# Fitting a helical minibinder to a FAS1 domain

The target is a FAS1 domain-containing protein from Pseudomonadota, possibly one domain of a larger chain. Its binding site spans helices and adjoining loops, where small and nonpolar side chains lie among several charged ones.

Target sequence: MDRRSTLKLIGGGAALVTLSACAQPQDPDIVDVASGDPNFSTLVAAVAAADLVDTLKGPGPFTVFAPTNDAFAALPAGTLDSLLLPENKDQLVNILTYHVVPGQITAGDVLGTRQNVTTVQGGTLDVNGIVGKFGSGVTVNGANVIQLDIFASNGVIHAIDQVLLP

Starting binder, 69 residues: SYDEAVVDAMDAVIKGMEDGNEKAAKRGIRRMRRLSKKMSGKKAREYEKLAKKFEKLWKFFFAMERAHQ

Predicted starting complex, target first:
């Protein structure tokens, strides 16, 4: 029994440890990263209600302009609550996909530039990375990007302080 | 109305996730399921599906939050 137990422990243990390291889940994707941050709890609830979790776990790359909970709280009272109901799912999908751009757009791609980018929804975003005389960060349709370059395995997240409306 | 009560329950789930309060978020999900069972027809099925989406999210959210600590 020692040979069988030793073989399981040595072969299984060493191979399992090695295979477990190689077979561990991939680096966190956009949904993983957003779900690990309490400031995005509203966003991930909206993504789940819209059935977009699997889409955002896809191969990408994606750029997500991610509103924080404070950004959602700035919407008129009852707006988000209504959008989360099943009868309004198509409108929720339309709004959320307006925050998603195909491709990876990093801080290095936007600082010092101003460009229009086409979203998954089909509309465009005015991404303005030109620093003014008085100092400013990147904006997207006037929303401030408050944190750039939150990298995920299938893209990048930029935190914004307003919900983008098509 | 049932829509208003479901909204309150969803807000409780989101608030629980924001606060790191796994049990409060779970109570919100249970309320969503109870409310869907009081409805009938297509609406009951849709709200039950929504409750299941929030339950999957709740499990995933707190698993990922622990992984990032």
């Amino acid at each position: 029994m020692d040979r069988r137990s030793t073989l399981k422990l040595i072969g299984g243990g060493a191979a399992l440890v090695t295979l477990s390291a190689c077979a561990q889940p991939q680096d966190p994707d956009i949904v993983d990263v957003a779900s690990g941050d309490p400031n995005f709890s509203t966003l991930v609830a909206a993504v789940a209600a819209a059935d977009l979790v699997d889409t955002l776990k896809g191969p990408g790359p994606f750029t997500v302009f991610a509103p924080t909970n404070d950004a959602f709280a700035a919407l008129p009272a009852g707006t988000l609550d209504s959008l989360l109901l099943p009868e309004n799912k198509d409108q929720l999908v339309n709004i959320l996909t307006y925050h998603v751009v195909p491709g990876q757009i990093t801080a290095g791609d936007v600082l010092g530039t101003r460009q229009n980018v086409t979203t998954v929804q089909g509309g465009t975003l005015d991404v303005n990375g030109i620093v003014g005389k008085f100092g400013s960060g990147v904006t997207v349709n006037g929303a401030n990007v408050i944190q750039l370059d939150i990298f995920a395995s299938n893209g990048v997240i930029h935190a914004i302080d307003q919900v983008l409306l098509p | 109305s049932y829509d208003e009560a479901v909204v309150d329950a969803m807000d409780a789930v989101i608030k629980g996730m924001e606060d790191g309060n796994e049990k409060a978020a779970k109570r919100g999900i249970r309320r969503m399921r109870r409310l869907s069972k009081k409805m009938s027809g297509k609406k009951a099925r849709e709200y039950e599906k929504l409750a299941k989406k929030f339950e999957k999210l709740w499990k995933f959210f707190f698993a990922m939050e622990r992984a990032h600590q």

The binder meets this site with helices 1 and 3. Each candidate is made from, and compared with, the best design so far, called the parent. All structures and effects on binding are a prediction model's presumably sensible guesses, not measurements.

## p.Glu18Gly

Binder Glu18, in helix 1, hydrogen-bonds to target Asn69 and rests against it. What happens when glycine takes its place? Predicted affinity is lower, and the candidate has no reliable bound position. Losing the bond may matter, as may glycine's tendency to loosen helices.

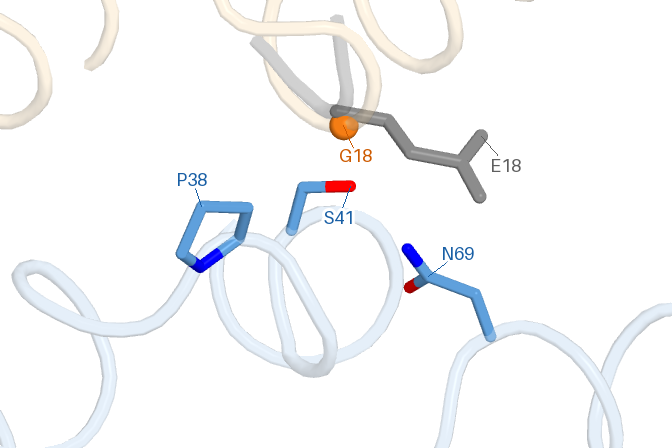
The site of p.Glu18Gly, with the old side chain in gray, the new residue in orange, and target Pro38, Ser41 and Asn69 in blue. Dashes in these pictures mark polar contacts in a single prediction; the discussion ignores those that don't recur across predictions.

## p.Ser36Ile

Does isoleucine make a difference in helix 2, where binder Ser36 has no lasting contact with the target? The replacement is predicted to be deleterious. The binder's placement becomes uncertain, and the contacts do not explain why.

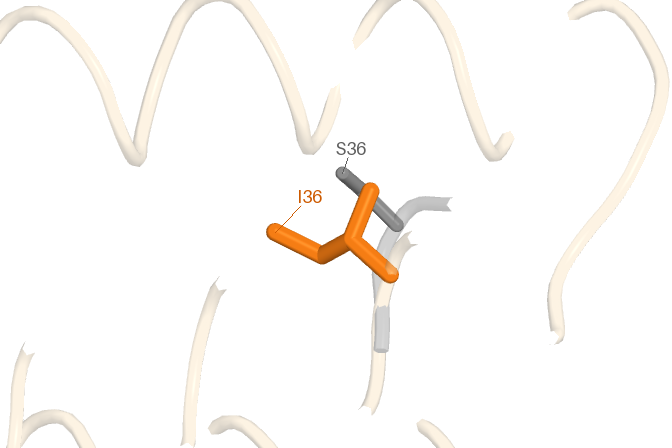
The site of p.Ser36Ile, with no target residue near enough to draw.

## p.Phe54Trp

Binder Phe54, in helix 3, lies against target Ala45. How does tryptophan fare there? It is predicted to impair binding severely. No convincing complex emerges, perhaps because the larger ring holds the helix away from the target.

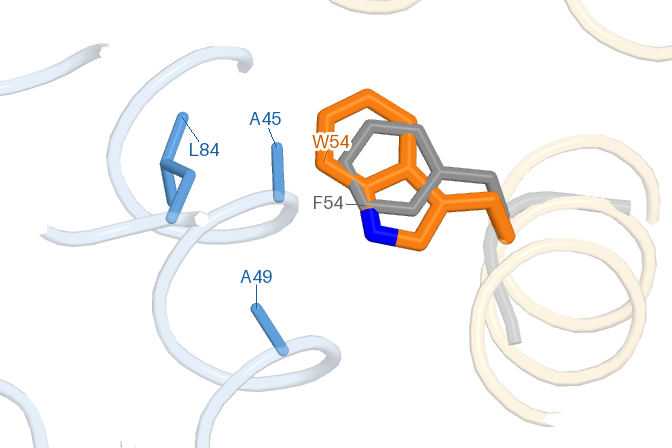
A view of p.Phe54Trp with target Ala45, Ala49 and Leu84.

## p.Glu65Met

Near the end of helix 3, binder Glu65 only grazes target Gly36 and Pro38. What does methionine do here? Predicted affinity is much higher, and this candidate becomes the parent. Met65 settles against both residues. A flexible, nonpolar chain probably suits the exposed glycine backbone and proline ring better than a carboxylate, which is costly to take out of water.

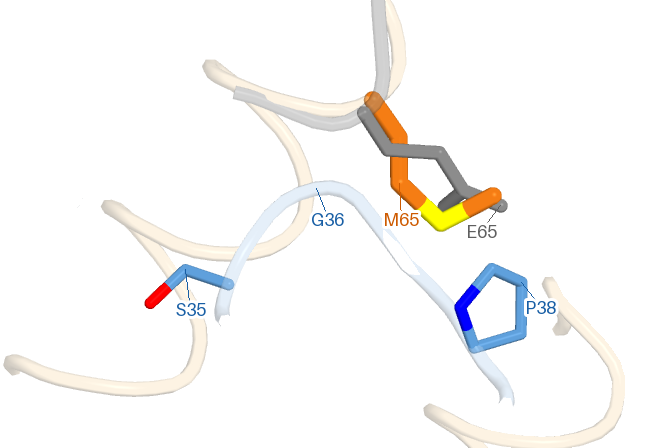
The replacement p.Glu65Met beside target Ser35, Gly36 and Pro38.

## p.Asp11Ile

Binder Asp11, in helix 1, sits near target Asp81. What follows from exchanging it for isoleucine? The change is predicted to be beneficial and is carried forward. Ile11 brushes target Leu80, Asp81 and Leu84. With such light contact, relief of repulsion between the two acids may matter as much as the added nonpolar surface.

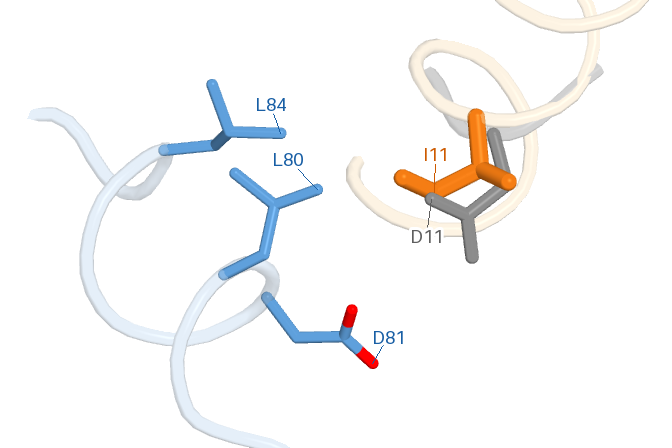
Target Leu80, Asp81 and Leu84 around p.Asp11Ile.

## p.Lys53Met + p.Met64Asn + p.His68Ala

In helix 3, binder Lys53 forms a salt bridge with target Asp51 while lying near target Lys89. Binder Met64 covers target Asp32 and Ser35, and binder His68 touches target Gly36. How do methionine, asparagine and alanine compare?

Together they are predicted to impair binding, so the parent stays. Met53 only skims target Ala48 and Asp51, and Ala68 scarcely reaches Gly36. Asn64 keeps the Ser35 contact and hydrogen-bonds to the Asp32 backbone, while binder Phe60 gains contact with target Lys57. These gains may not repay the lost salt bridge and packing, but no single replacement can be blamed.

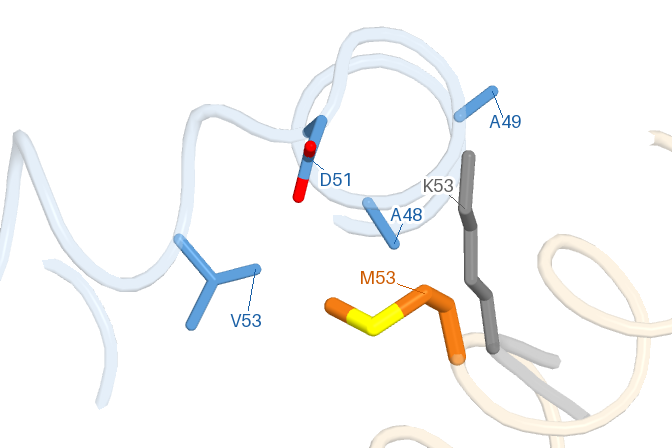
A view of p.Lys53Met with target Ala48, Ala49, Asp51 and Val53.

## p.Glu18Gly + p.Ser36Ile + p.Trp58Glu

Binder Glu18 bonds to target Asn69, whereas binder Ser36 and Trp58, the latter in helix 3, make no consistent target contact. What if they become glycine, isoleucine and glutamate at once?

The combination is predicted to improve binding, and all three enter the parent. The Gly18 backbone hydrogen-bonds to target Ser41, while Ile36 and Glu58 stay off the interface. Binder Phe61 gains target Pro38, although binder Ile14 and Phe60 lose packing against target Ser41 and Val31, respectively, and binder Asp8 nears the like charge of target Asp81.

The binder may be settling a little differently. Two of these replacements are unfavorable alone in the starting design, but the parent has also changed, so p.Trp58Glu cannot simply take the credit.

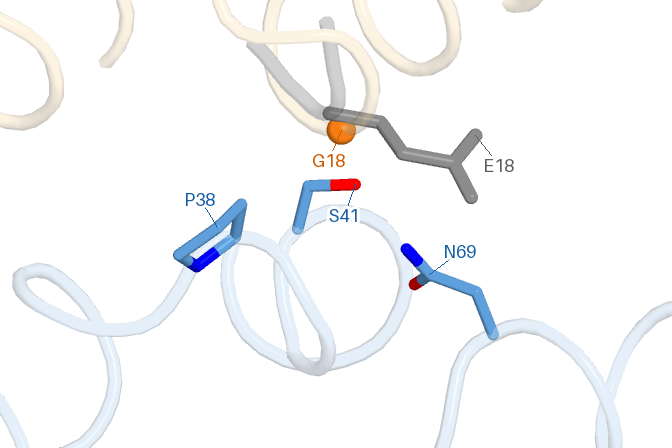
The replacement p.Glu18Gly beside target Pro38, Ser41 and Asn69.

## p.Leu50Tyr

Binder Leu50, in helix 3, touches target Ala49 and Pro86. Does tyrosine change matters? It is predicted to be neutral, and leucine stays. Tyr50 keeps both partners, and binder Val7 adds contact with target Leu84. There appears to be room for a ring, but little reward.

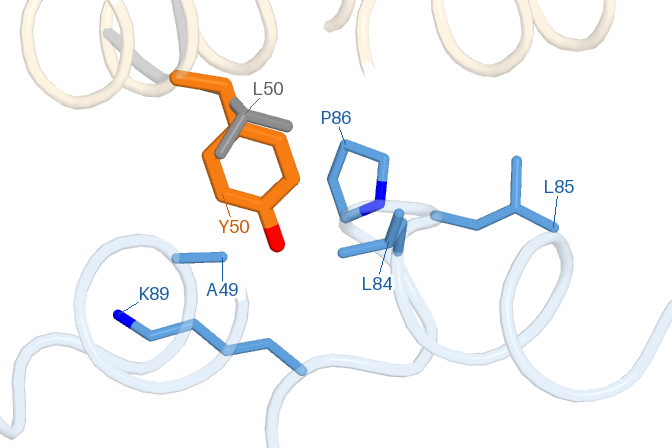
Target Ala49, Leu84, Leu85, Pro86 and Lys89 around p.Leu50Tyr.

## p.Phe60Lys

What comes of putting lysine in place of binder Phe60, which leans from helix 3 onto target Asp32 and Ser35? Predicted affinity is about the same, and the parent is retained. Lys60 lies against Asp32 and forms a salt bridge with it, but also approaches target Lys57. The attraction may be offset by that repulsion and the lost Ser35 contact.

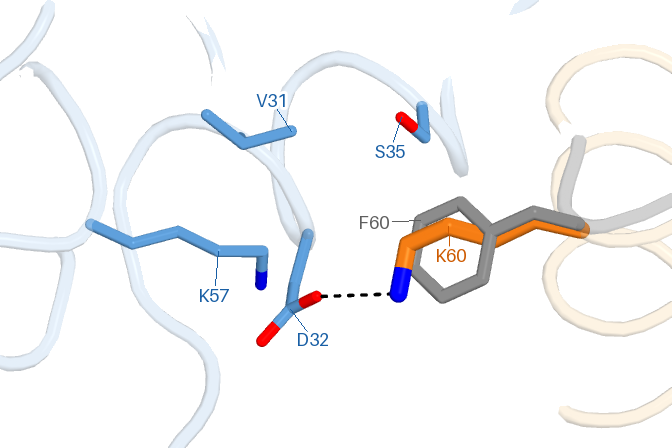
A view of p.Phe60Lys with target Val31, Asp32, Ser35 and Lys57.

## p.Phe61Trp

Binder Phe61, in helix 3, nestles among target Ser35, Pro38, Ser41 and Val44. What does a larger ring bring? The predicted effect is neutral, so phenylalanine remains. Trp61 adds target Asp37 and Phe40, and its neighbors shift: binder Met65 gains Asp37, binder Leu57 loses Val44, and binder Phe60 trades target Asp32 for Val31. Gains and losses plausibly cancel.

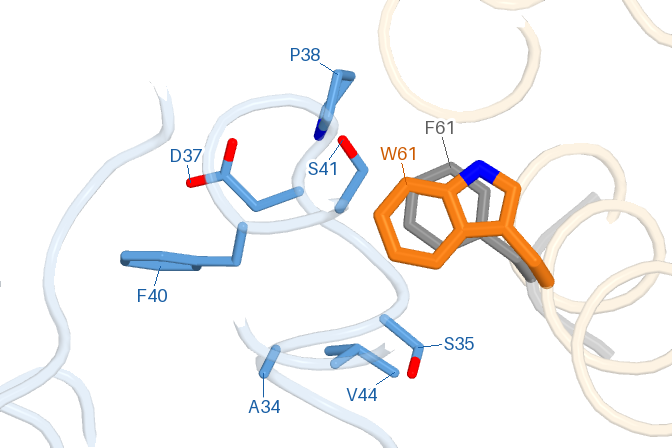
The replacement p.Phe61Trp among target Ser35, Asp37, Pro38, Phe40, Ser41 and Val44.

## p.Val7Glu

Binder Val7, in helix 1, rests on target Asp81 and Leu85. How does glutamate compare? Predicted affinity is far lower, and no dependable bound arrangement is found. A likely reason is that the replacement brings negative charge beside Asp81 while depriving Leu85 of a nonpolar partner.

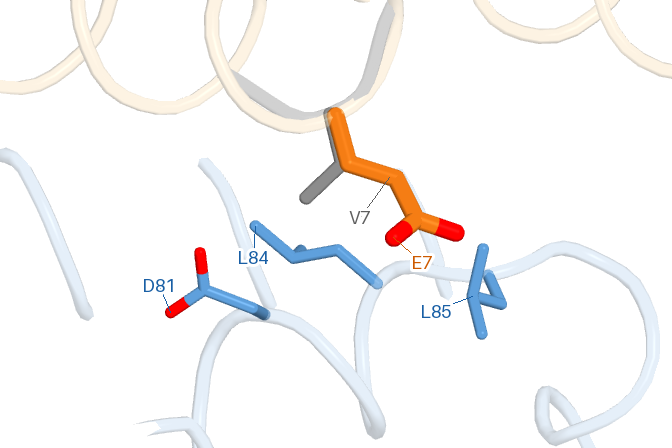
The p.Val7Glu candidate overlaid on the parent's pose, with target Asp81, Leu84 and Leu85.

## p.Gly18Asn

The backbone of binder Gly18 bonds to target Ser41. What happens when asparagine gives this position a side chain? The replacement is predicted to be strongly deleterious. Asn18 bonds to target Asn69 instead. This parent may depend on the close approach to Ser41 that glycine allows, although earlier parents accommodate glutamate.

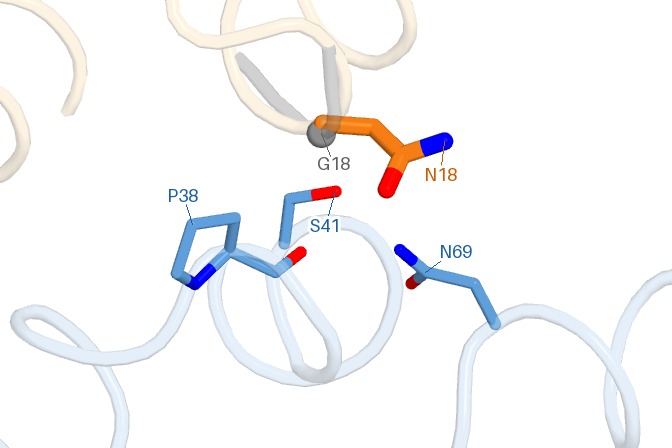
Target Pro38, Ser41 and Asn69 around p.Gly18Asn.

## p.Leu50Ile + p.Phe60Lys + p.Met64Lys

Binder Leu50 contacts target Ala49 and Pro86, while binder Phe60 and Met64 share target Asp32 and Ser35. How do an isoleucine and two lysines fare? They are predicted to impair binding greatly. Lys64 makes a salt bridge and a backbone hydrogen bond with Asp32, but Lys60 has no stable partner and Ile50 hardly reaches Pro86. Binder Phe61 also loses target Ser41 and Val44, while binder Lys53 gains target Ala48 and leaves target Lys89. Lost packing probably outweighs the new bonds, though the individual effects cannot be separated.

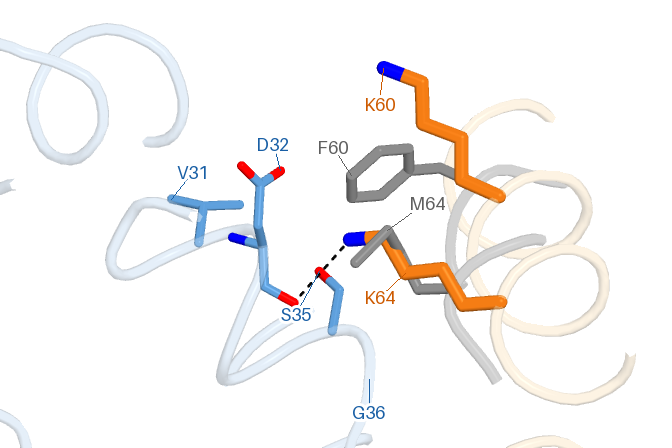
A view of p.Met64Lys and p.Phe60Lys with target Val31, Asp32, Ser35 and Gly36.

## p.Phe61His

What does histidine do in place of binder Phe61, amid target Ser35, Pro38, Ser41 and Val44? It lowers predicted affinity. His61 bonds to the Ser35 backbone and keeps Pro38, but gives up the other two. Binder Met64 and Met65 also lose Ser35 and Pro38, respectively. The smaller, more polar ring seems to fill this patch less well than phenylalanine or tryptophan.

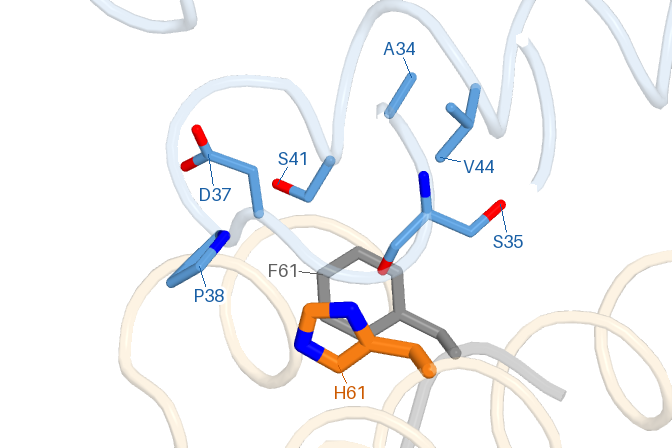
The replacement p.Phe61His among target Ser35, Pro38, Ser41 and Val44.

## p.Glu4Lys + p.Leu57Phe + p.Met64Leu

Binder Glu4, in helix 1, has no regular target partner. In helix 3, binder Leu57 touches target Val44 and Ala45, and binder Met64 touches target Asp32 and Ser35. What do lysine, phenylalanine and leucine bring? Predicted affinity falls far below the parent's. Lys4 remains unengaged, Phe57 trades Ala45 for target Ala48, and Leu64 keeps only Ser35. Binder Ile14 loses its backbone bond to target Ser41, and binder Phe60 and Phe61 lose Asp32 and Val44, respectively. The altered shapes may jointly disturb how both helices sit.

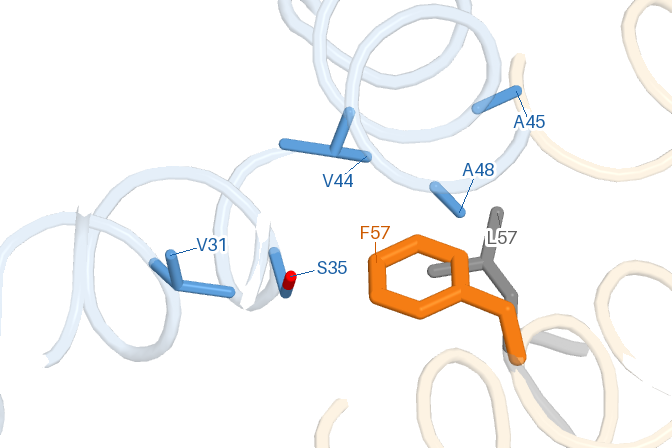
Target Val31, Ser35, Val44, Ala45 and Ala48 around p.Leu57Phe.

## p.Gly18Ala + p.Leu50Ile + p.Met64Lys

Binder Gly18 bonds to target Ser41, binder Leu50 meets target Ala49 and Pro86, and binder Met64 covers target Asp32 and Ser35. What if they become alanine, isoleucine and lysine? The set is predicted to be highly deleterious. Ala18 only grazes target Pro38, Ser41 and Asn69, and Ile50 loses Ala49. Lys64 keeps both partners and adds a salt bridge to Asp32. That bridge apparently cannot offset the losses, though no replacement is isolated here.

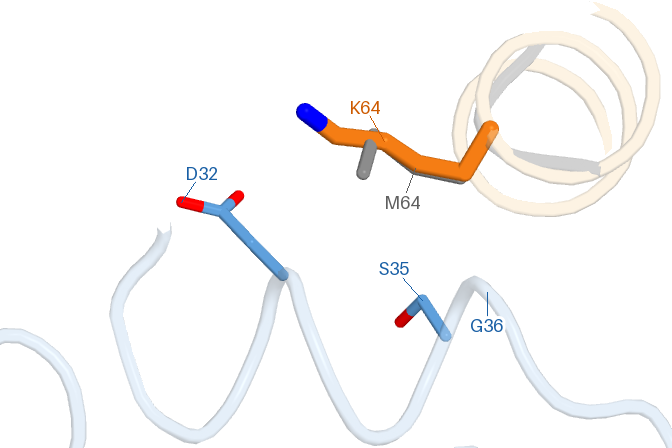
A view of p.Met64Lys with target Asp32, Ser35 and Gly36.

## p.Tyr47Leu

Binder Tyr47, in helix 3, lies on target Pro86. Does leucine behave differently? Predicted binding is essentially unchanged, and the parent stays. Leu47 keeps the proline contact, suggesting that a ring is not required. Elsewhere, binder Lys43 gains a salt bridge with target Glu87, and binder Met10 loses target Leu84.

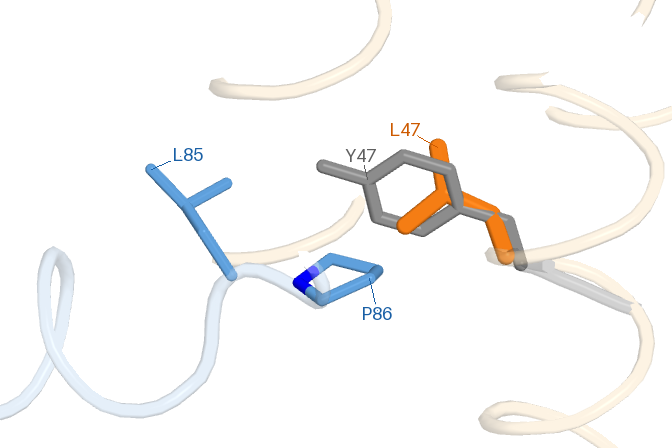
The replacement p.Tyr47Leu beside target Leu85 and Pro86.

## What this target wants from a binder

The best design carries p.Asp11Ile + p.Glu18Gly + p.Ser36Ile + p.Trp58Glu + p.Glu65Met. Its interface is modelled with confidence, and its predicted affinity is much higher than that of the start.

Final sequence: SYDEAVVDAMIAVIKGMGDGNEKAAKRGIRRMRRLIKKMSGKKAREYEKLAKKFEKLEKFFFAMMRAHQ

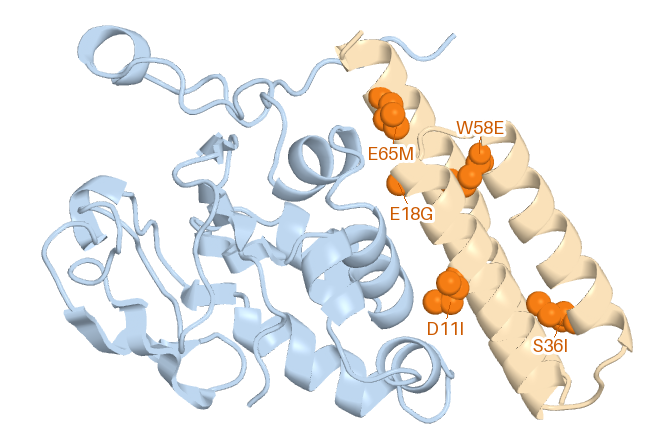
The whole final complex, with the target in pale blue, the binder in pale orange, and side chains that differ from the start as orange spheres.

Along helix 1, the predictions favor nonpolar side chains at binder positions 7, 10 and 11, facing target Leu80, Asp81, Leu84 and Leu85. Acids at 7 and 11 are disfavored. Binder Ile14 covers target Thr42 and Ala45, and its backbone joins that of binder Gly18 in bonding to target Ser41. Glycine is favored at 18 in the final setting, though not as a lone change to the start.

Along helix 3, they favor binder Leu50 against target Ala49 and Pro86, binder Phe54 and Leu57 over target Ala45, a large nonpolar ring at binder position 61, and binder Met65 on target Pro38. Binder Lys53 and Met64, which meet target Asp51 and Asp32, are reasonable to keep, although they are replaced only in combinations. Leucine at binder position 47, tyrosine at 50, lysine at 60 and tryptophan at 61 are each tolerated without predicted gain.

The predictions argue against tryptophan at binder position 54, histidine at 61 and asparagine at 18. More broadly, they favor keeping well-fitted nonpolar contacts over trading them for an extra hydrogen bond or salt bridge.